The target is small ribosomal subunit protein bS6 from unclassified Spirochaetota.

Target sequence (residues named without a prefix): MRPYELTVIFPTEEELYRPAKESVSATLKELGGEIVKEDELGERQLAYEIKDRMRGRYVLYVYKLPPEKVIAAEKVFKLETNILKYLFIRAED

Starting antibody Fv (heavy chain H: and light chain L:, each numbered sequentially): VH: DVQLQESGPGLVKPSQSLSLTCSVTGYNKKIMALWNWIRQFPGNKLEWMGYIGVSGRTDYNPSLKNRVSITRDTSKNQFFLKLNSVTAEDTARYYCTRYLVALDYWGQGTLVTVSA VL: DIVMTQSQKFMSTSVGDRVSITCKASQNINSYLAWYQQKPGQSPKLLIYSASSRFTGVPDRFTGSGSGTDFTLTINNMKSEDLADYFCQQDYSFPYTFGAGTKLELK

This is the structural model for those sequences.
Amino acid sequence: MRPYELTVIFPTEEELYRPAKESVSATLKELGGEIVKEDELGERQLAYEIKDRMRGRYVLYVYKLPPEKVIAAEKVFKLETNILKYLFIRAED
Amino acid sequence: DVQLQESGPGLVKPSQSLSLTCSVTGYNKKIMALWNWIRQFPGNKLEWMGYIGVSGRTDYNPSLKNRVSITRDTSKNQFFLKLNSVTAEDTARYYCTRYLVALDYWGQGTLVTVSA
Amino acid sequence: DIVMTQSQKFMSTSVGDRVSITCKASQNINSYLAWYQQKPGQSPKLLIYSASSRFTGVPDRFTGSGSGTDFTLTINNMKSEDLADYFCQQDYSFPYTFGAGTKLELK
Repeated sequence: MRPYELTVIFPTEEELYRPAKESVSATLKELGGEIVKEDELGERQLAYEIKDRMRGRYVLYVYKLPPEKVIAAEKVFKLETNILKYLFIRAED
Repeated sequence: DVQLQESGPGLVKPSQSLSLTCSVTGYNKKIMALWNWIRQFPGNKLEWMGYIGVSGRTDYNPSLKNRVSITRDTSKNQFFLKLNSVTAEDTARYYCTRYLVALDYWGQGTLVTVSA
Repeated sequence: DIVMTQSQKFMSTSVGDRVSITCKASQNINSYLAWYQQKPGQSPKLLIYSASSRFTGVPDRFTGSGSGTDFTLTINNMKSEDLADYFCQQDYSFPYTFGAGTKLELK
């Protein structure tokens, strides 16, 4: 198991943001992810429009996952309306 | 653990609608799994029919999109298949399944026969 | 649609054999391939996901290999309980599609 940094951008509306944020965490745990940290980084302007939005709420997730489970997470994250963007990066530790 | 069970009428007349229910034990509404319907024809051919996701998003096999709809009732941990205007070619065993790493949990399947 | 081809519908085998079942995709699907086992009267059960990763509880005599368009499921030291239908399935893009299956039979 290796640590991954996952940055996720959500809609700004609390009623969309909060459930989607919790869904990412629950999904990573179901895949067997071991939490290192989850940081709410706040609302920011996007460099370009994503799914008809110019602003998003950023969250940093740091989880330990096998590489094949990162692929599985990406496959379901890309289908979710309330995830504007996501990026997994393998952390060096 | 997640368990799925299909239910519904086993016999449907041509031109009518087929309606099935999938009941899920151990459902966690927060997990971004896809909840799918898959059917298996006589001769064992498997066909993916469509899914409903955690946010309610659906997508359907293009061969069926005009006839198929998938809905859910999250308060009862159920999701549903409706297939309109059935013919004998829709006779199959229908499965509900969860997708996360792949189609990892399947119901037992229910046989639906379309016959006059 | 991505067509998944299992060129052998039937394979004769014996207990203890090493058996290889092939699956070919009509286009590159990277490693987005799963293998399922189905015994008579039962629903399919997941064996392999992501081409080579064993699902929980699957014996290590089952191995998956391949990427791109050509994939193989190998059963080492075949056992009588392994007599079943085997299906490949791509989860690269919708609609998800399955191979027609390969039935393992006793020689």

Every structure and binding outcome here is a computed prediction, and nothing has been measured.

## Variant 1

Q: Is the H:L100R variant predicted to bind the target more strongly than the starting design?

A: No, it is predicted to bind far more weakly. In CDR-H3, H:L100 rests against the target's helical residues E30, L31 and V76. With arginine, the antibody cannot be placed reliably on the target. A long, charged side chain probably fits this largely nonpolar patch poorly, even with E30 nearby.

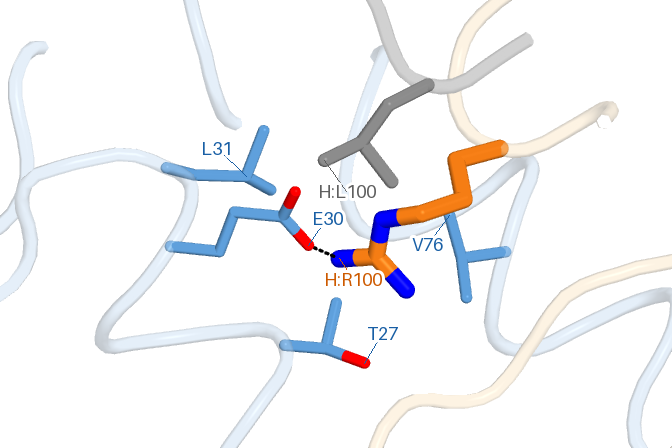
H:L100R near T27, E30, L31 and V76, with the old side chain gray, the new one orange and target residues blue. The close-ups each come from a single predicted structure, whose polar contacts are dashed; only those that persist from model to model count as bonds in the text.

## Variant 2

Q: What is the predicted binding consequence of H:L34I/H:S55K?

A: Decline, and a large one. Beforehand, H:L34 in CDR-H1 touches L79, and H:S55 in CDR-H2 hydrogen-bonds to E80. Lysine might seem a natural partner for that glutamate, but the variant has no dependable modelled complex, and either mutation could be responsible.

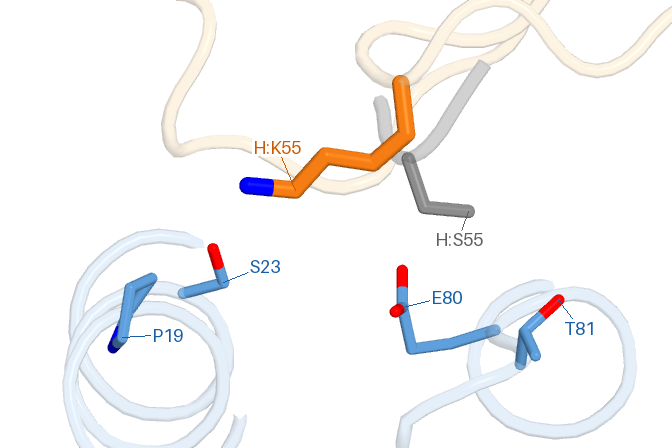
H:S55K beside target residues P19, S23, E80 and T81.

## Variant 3

Q: H:V101E/L:S53V: good idea or bad idea for binding?

A: Neither, really. Predicted binding holds steady, so the starting design stays. H:E101 keeps valine's contacts with K69 and A72, reaches L31 and adds a salt bridge to K69. L:V53 leans on E68, which serine only grazed, while L:Y49 trades its E68 packing for a hydrogen bond to K69. The cost of stripping water from glutamate may offset these gains.

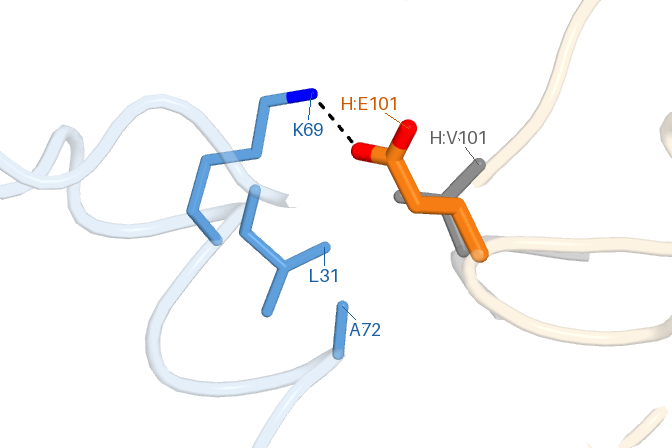
H:V101E with target residues L31, K69 and A72.

## Variant 4

Q: Is H:R57F/H:L100K a stronger predicted binder than the best design so far?

A: No, it is predicted to be far weaker, with no reliable binding arrangement. Phenylalanine cannot reproduce the side-chain hydrogen bond from H:R57 to the L79 backbone, and lysine puts charge where H:L100 met L31 and V76. The result echoes H:L100R, although the two mutations cannot be separated here.

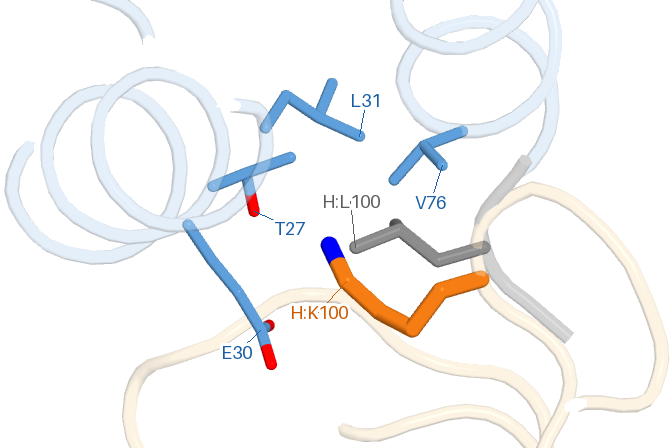
H:L100K among target residues T27, E30, L31 and V76.

## Variant 5

Q: Is the L:D91N variant predicted to bind more strongly?

A: Yes, its predicted binding is stronger, and it becomes the best design so far. L:D91 in CDR-L3 forms a salt bridge with K75, whereas neutral asparagine hardly meets that lysine. K75 gains a hydrogen bond to the L:Y92 backbone and loses one to H:Y99. Elsewhere, L:Y49 gains contact with A72 and H:R57 loses its bond to L79. Perhaps K75 sits better with its backbone partner, but the contacts do not fully explain the gain.

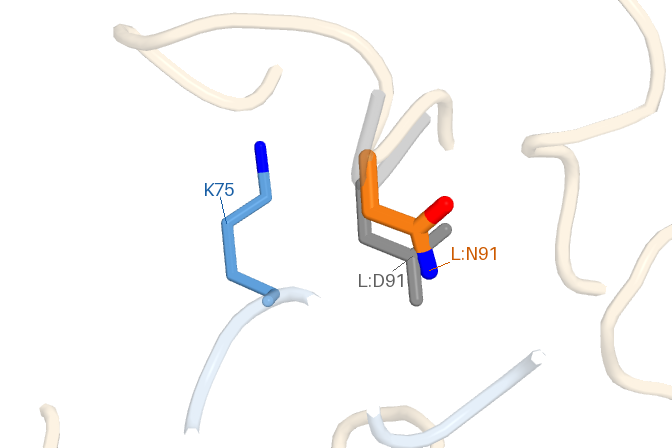
L:D91N next to target residue K75.

## Variant 6

Q: What effect is H:V54K expected to have on binding?

A: None, to a close approximation, so it is not kept. H:V54 in CDR-H2 only brushes E80, and lysine instead hydrogen-bonds to S23. A bond that competes with water and restrains a flexible side chain may bring little net benefit.

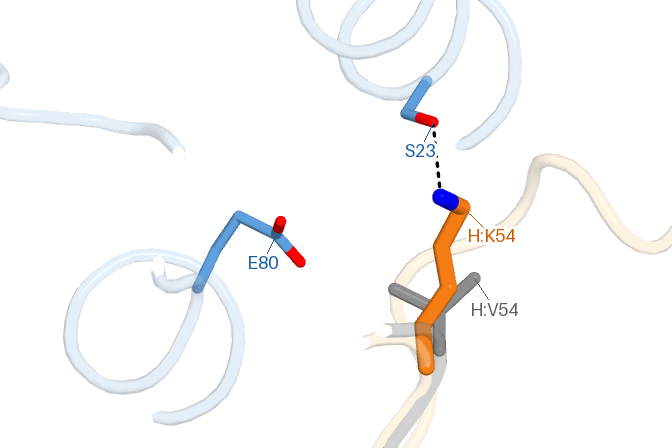
H:V54K with target residues S23 and E80.

## Variant 7

Q: L:Y96R: good idea or bad idea for binding?

A: Bad idea; predicted binding drops. L:Y96 in CDR-L3 lies against K75, and arginine places a second positive charge close to that lysine. H:Y99 also loses its K75 packing, although L:Y32 gains some. Charge repulsion is the likely cause of the decline.

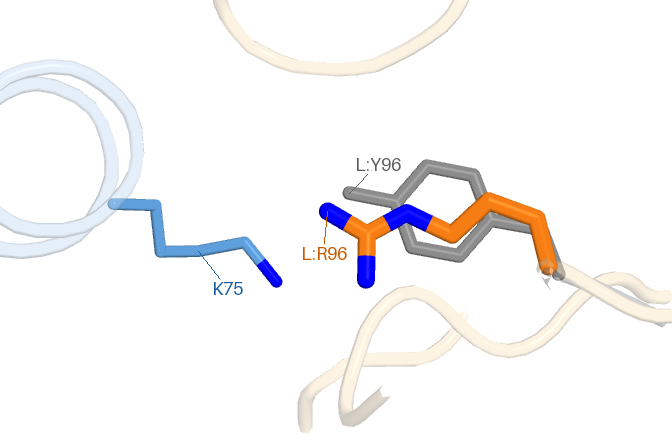
L:Y96R beside target residue K75.

## Variant 8

Q: Is H:L34V/H:Y99I expected to be a stronger binder than the best design so far?

A: No, it is expected to be much weaker. H:L34 covers V76 and L79, while H:Y99 covers K75 and V76. Both replacements are smaller and branch near the backbone, so they may fail to reach this helix. The modelled complex is too uncertain to confirm that.

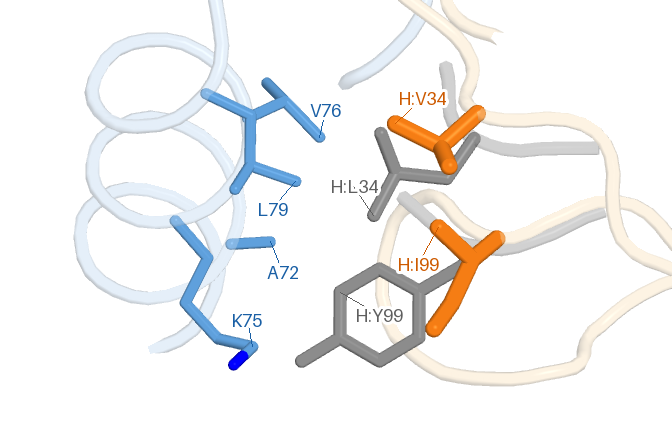
H:L34V/H:Y99I with target residues A72, K75, V76 and L79.

## Variant 9

Q: Is the H:M32L/H:R57N variant predicted to bind more strongly?

A: Yes, stronger binding is predicted, and both mutations join L:D91N. H:M32 in CDR-H1 nestles among S23, V24, T27, F77, E80 and I83. Leucine occupies the same pocket, giving up V24 and I83, adding V76 and keeping the backbone hydrogen bond to T27. In CDR-H2, H:R57 now only skims L79, whereas asparagine bonds to its backbone and touches T81. H:S55 also gains a bond to E80. Less flexible side chains may help at both sites, but neither mutation is tested alone.

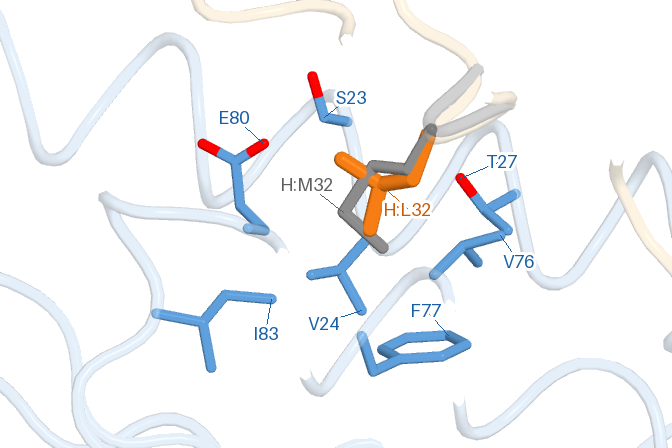
H:M32L among target residues S23, V24, T27, V76, F77, E80 and I83.

## Variant 10

Q: What verdict describes the predicted binding consequence of H:I31S/L:Y96I?

A: Improvement. Both mutations are carried forward. H:I31 lies against A26 and E30, and serine replaces that packing with a hydrogen bond to E30, plausibly a better match for an acidic neighbor. L:I96 gives up tyrosine's K75 contact and finds no consistent target partner. Meanwhile, H:K30 gains packing against E22, and H:L34 shifts from L79 to V76. The credit belongs to the pair.

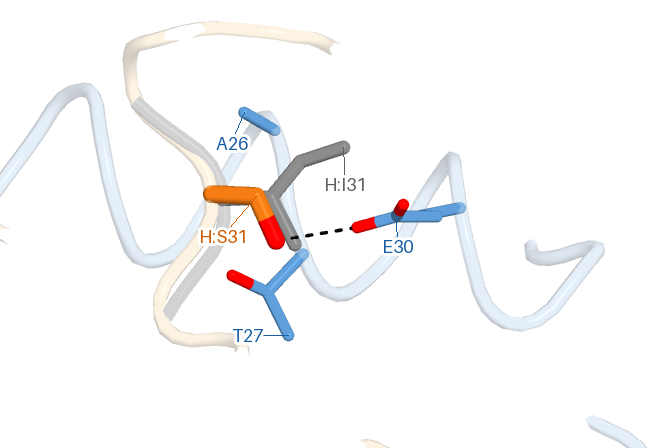
H:I31S near target residues A26, T27 and E30.

## Variant 11

Q: H:Y99R/L:Y49N: good idea or bad idea for binding?

A: Bad idea; computed affinity falls sharply. H:Y99 rests on V76, and the framework residue L:Y49 spans E68, K69 and A72. Arginine merely grazes K75, and asparagine has no lasting target contact. Losing both aromatic surfaces probably outweighs the new contacts that L:Y32 makes with I71 and K75.

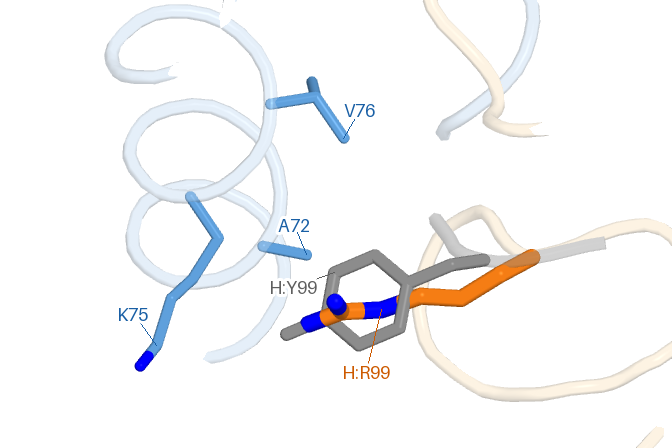
H:Y99R with target residues A72, K75 and V76.

## Variant 12

Q: Is H:L32Y/H:Y51W a stronger predicted binder than the best design so far?

A: No, its predicted binding is weaker. H:Y32 retains most of leucine's contacts, reaches I83 and hydrogen-bonds to the A20 backbone. H:W51 in CDR-H2 touches L79, as tyrosine did. However, packing is lost between H:K30 and E22, L:Y49 and A72, and L:S53 and E68. The larger rings may shift the antibody enough to loosen distant contacts.

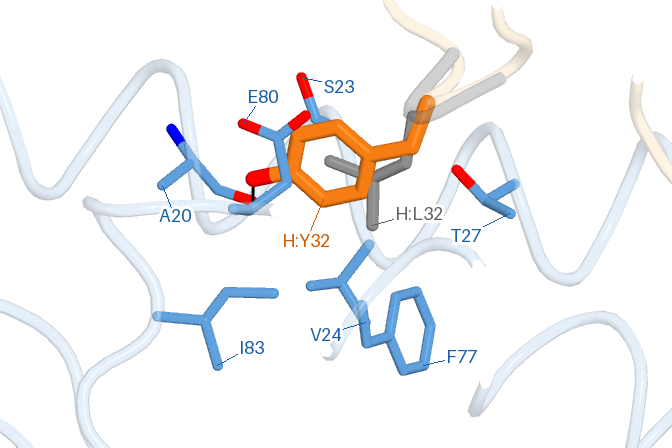
H:L32Y among target residues including A20, S23, V24, F77 and I83.

## Variant 13

Q: Is the H:K30T/H:L32F variant predicted to bind more strongly?

A: No, it is predicted to bind far more weakly. H:T30 in CDR-H1 keeps the backbone hydrogen bond to S23 but loses lysine's salt bridge and packing with E22. H:F32 reaches I83, while the light chain again loses contacts with A72 and E68. The missing charge pair and the bulkier pocket residue could both contribute.

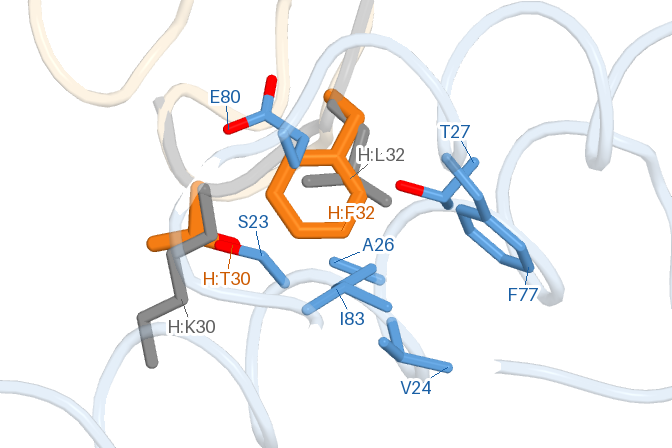
H:K30T/H:L32F with target residues including S23, A26, T27, F77 and I83.

## Variant 14

Q: What is the modelled effect of L:S93R on binding?

A: None. The prediction is about the same, and serine stays. At this CDR-L3 position, both side chains make only glancing contact with K75. Unlike arginine at L:96, this one probably keeps its charge far enough away to matter little.

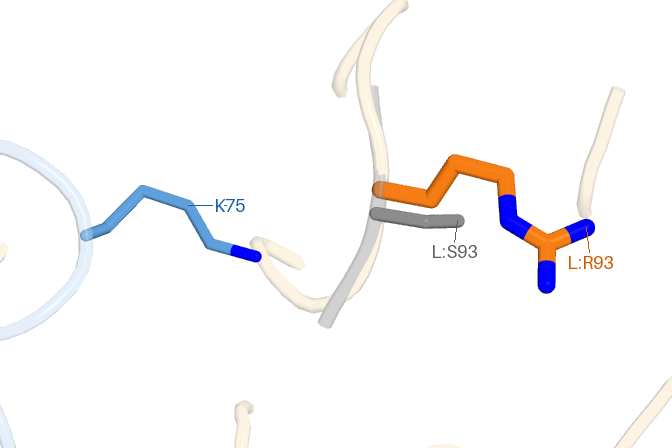
L:S93R near target residue K75.

## Variant 15

Q: H:L34F/L:Y92E: good idea or bad idea for binding?

A: Bad idea; expected affinity drops. H:F34 adds L79 to leucine's V76 contact, but H:Y99 loses V76, possibly through crowding. L:E92 keeps tyrosine's backbone hydrogen bond to K75 without forming a salt bridge, and L:F94 loses its K75 packing. The added bulk and charge seem to rearrange contacts more than reinforce them.

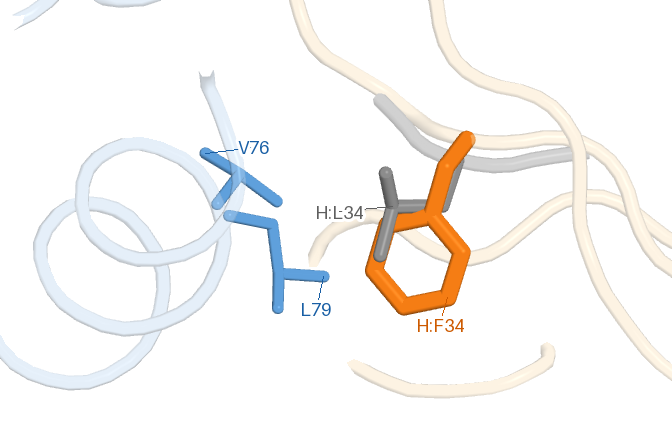
H:L34F beside target residues V76 and L79.

## Variant 16

Q: Is H:S31R/L:N91S expected to be a stronger binder than the best design so far?

A: No, it is expected to be far weaker. H:R31 replaces serine's hydrogen bond to E30 with a salt bridge and lies along A26 and E30. L:S91, like asparagine, scarcely reaches K75. Meanwhile, H:L32 loses V24, H:L100 loses V76 and L:Y49 loses E68. This disturbed packing may cost more than the salt bridge returns, though which mutation causes it is unresolved.

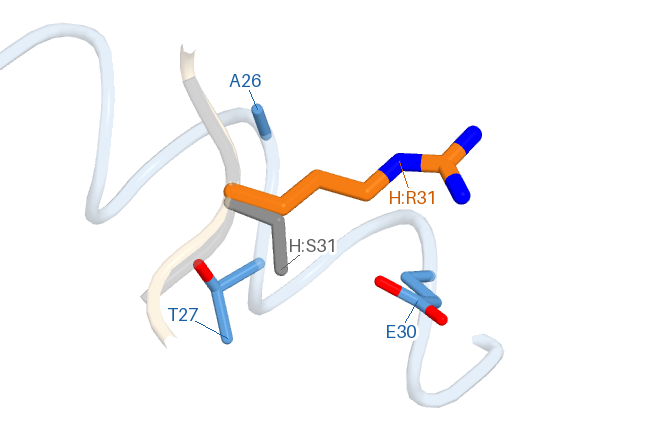
H:S31R with target residues A26, T27 and E30.

## Variant 17

Q: Is the H:K30D/L:N91D variant predicted to bind more strongly?

A: No, weaker binding is predicted. H:D30 keeps the backbone bond to S23 but loses the salt bridge to E22, which it may now repel. L:D91 restores the original K75 salt bridge, yet H:L32 loses V24 and H:L34 loses V76. Since L:D91N helped on its own, reversing it plausibly contributes to the decline.

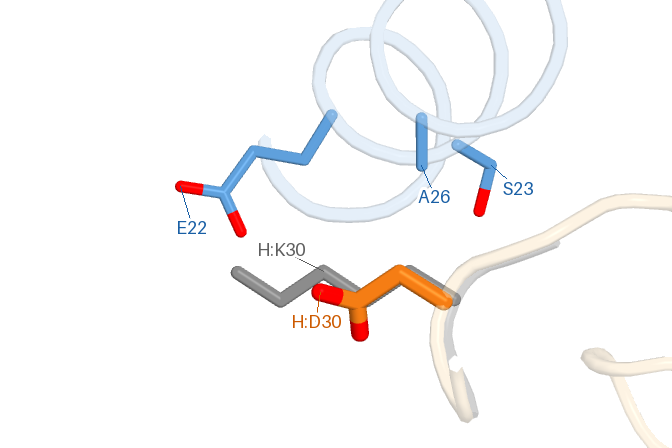
H:K30D near target residues E22, S23 and A26.

## Variant 18

Q: What verdict sums up the predicted binding consequence of H:N57S/H:L100V?

A: Decline, by a wide margin. H:S57 loses asparagine's hydrogen bond to the L79 backbone. H:V100 only skims L31, A72, A73 and V76, where leucine sat firmly against E30, L31 and V76. Both replacements are probably too short to do the same work.

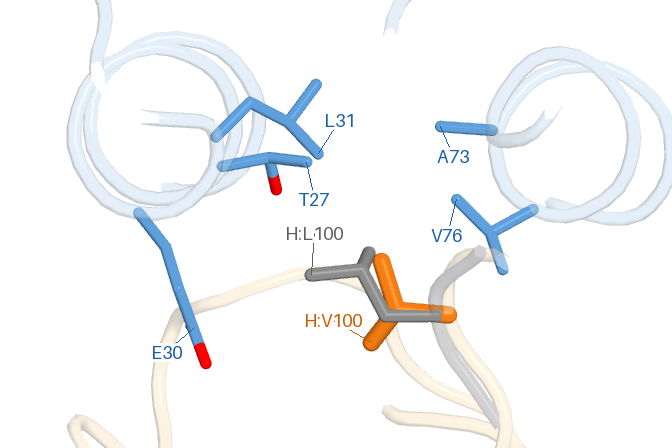
H:L100V among target residues T27, E30, L31, A73 and V76.

## The resulting design

The best design overall is variant 10, which carries H:I31S/H:M32L/H:R57N/L:D91N/L:Y96I. It is predicted to bind far better than the start, and its interface is modelled with confidence.

Final sequence: VH: DVQLQESGPGLVKPSQSLSLTCSVTGYNKKSLALWNWIRQFPGNKLEWMGYIGVSGNTDYNPSLKNRVSITRDTSKNQFFLKLNSVTAEDTARYYCTRYLVALDYWGQGTLVTVSA VL: DIVMTQSQKFMSTSVGDRVSITCKASQNINSYLAWYQQKPGQSPKLLIYSASSRFTGVPDRFTGSGSGTDFTLTINNMKSEDLADYFCQQNYSFPITFGAGTKLELK

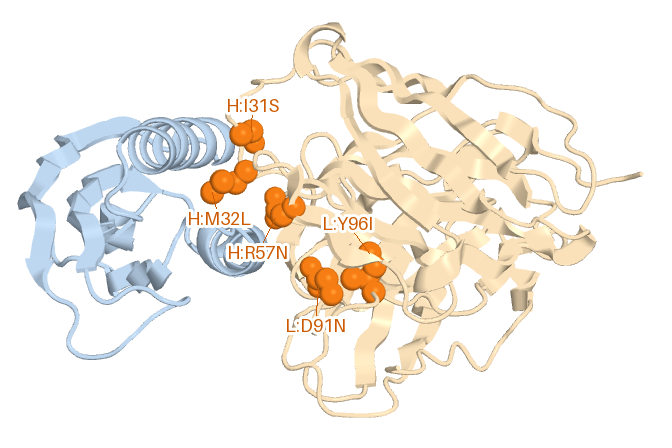
The final complex, with the target pale blue, the binder pale orange and side chains that differ from the start as orange spheres.

## What this target wants

The predictions favor medium-sized nonpolar side chains against the target's helices: H:L32 in the pocket around V24, T27 and F77, H:L100 on L31 and V76, and H:L34 on V76. Aromatic side chains extend this surface, with H:Y99 on V76, L:Y49 across E68, K69 and A72, and H:Y51 and L:F94 on L79.

Around that core, the favored design pairs positive H:K30 and H:R98 with E22 and E30. Small polar residues supply hydrogen bonds, from H:S31 to E30, H:S55 to E80 and N82, and H:N57 to the L79 backbone. Near K75, neutral asparagine is preferred to aspartate at L:91, with the L:Y92 backbone serving as the lysine's partner.

The clearest things to avoid are positive charge at H:100 and arginine at L:96. With less certainty, because the mutations come in pairs, the predictions also disfavor aromatic rings at H:32, replacing H:L34 or H:K30, shortening H:L100, and removing the tyrosines at H:99 and L:49. Overall, they favor preserving snug packing over adding salt bridges.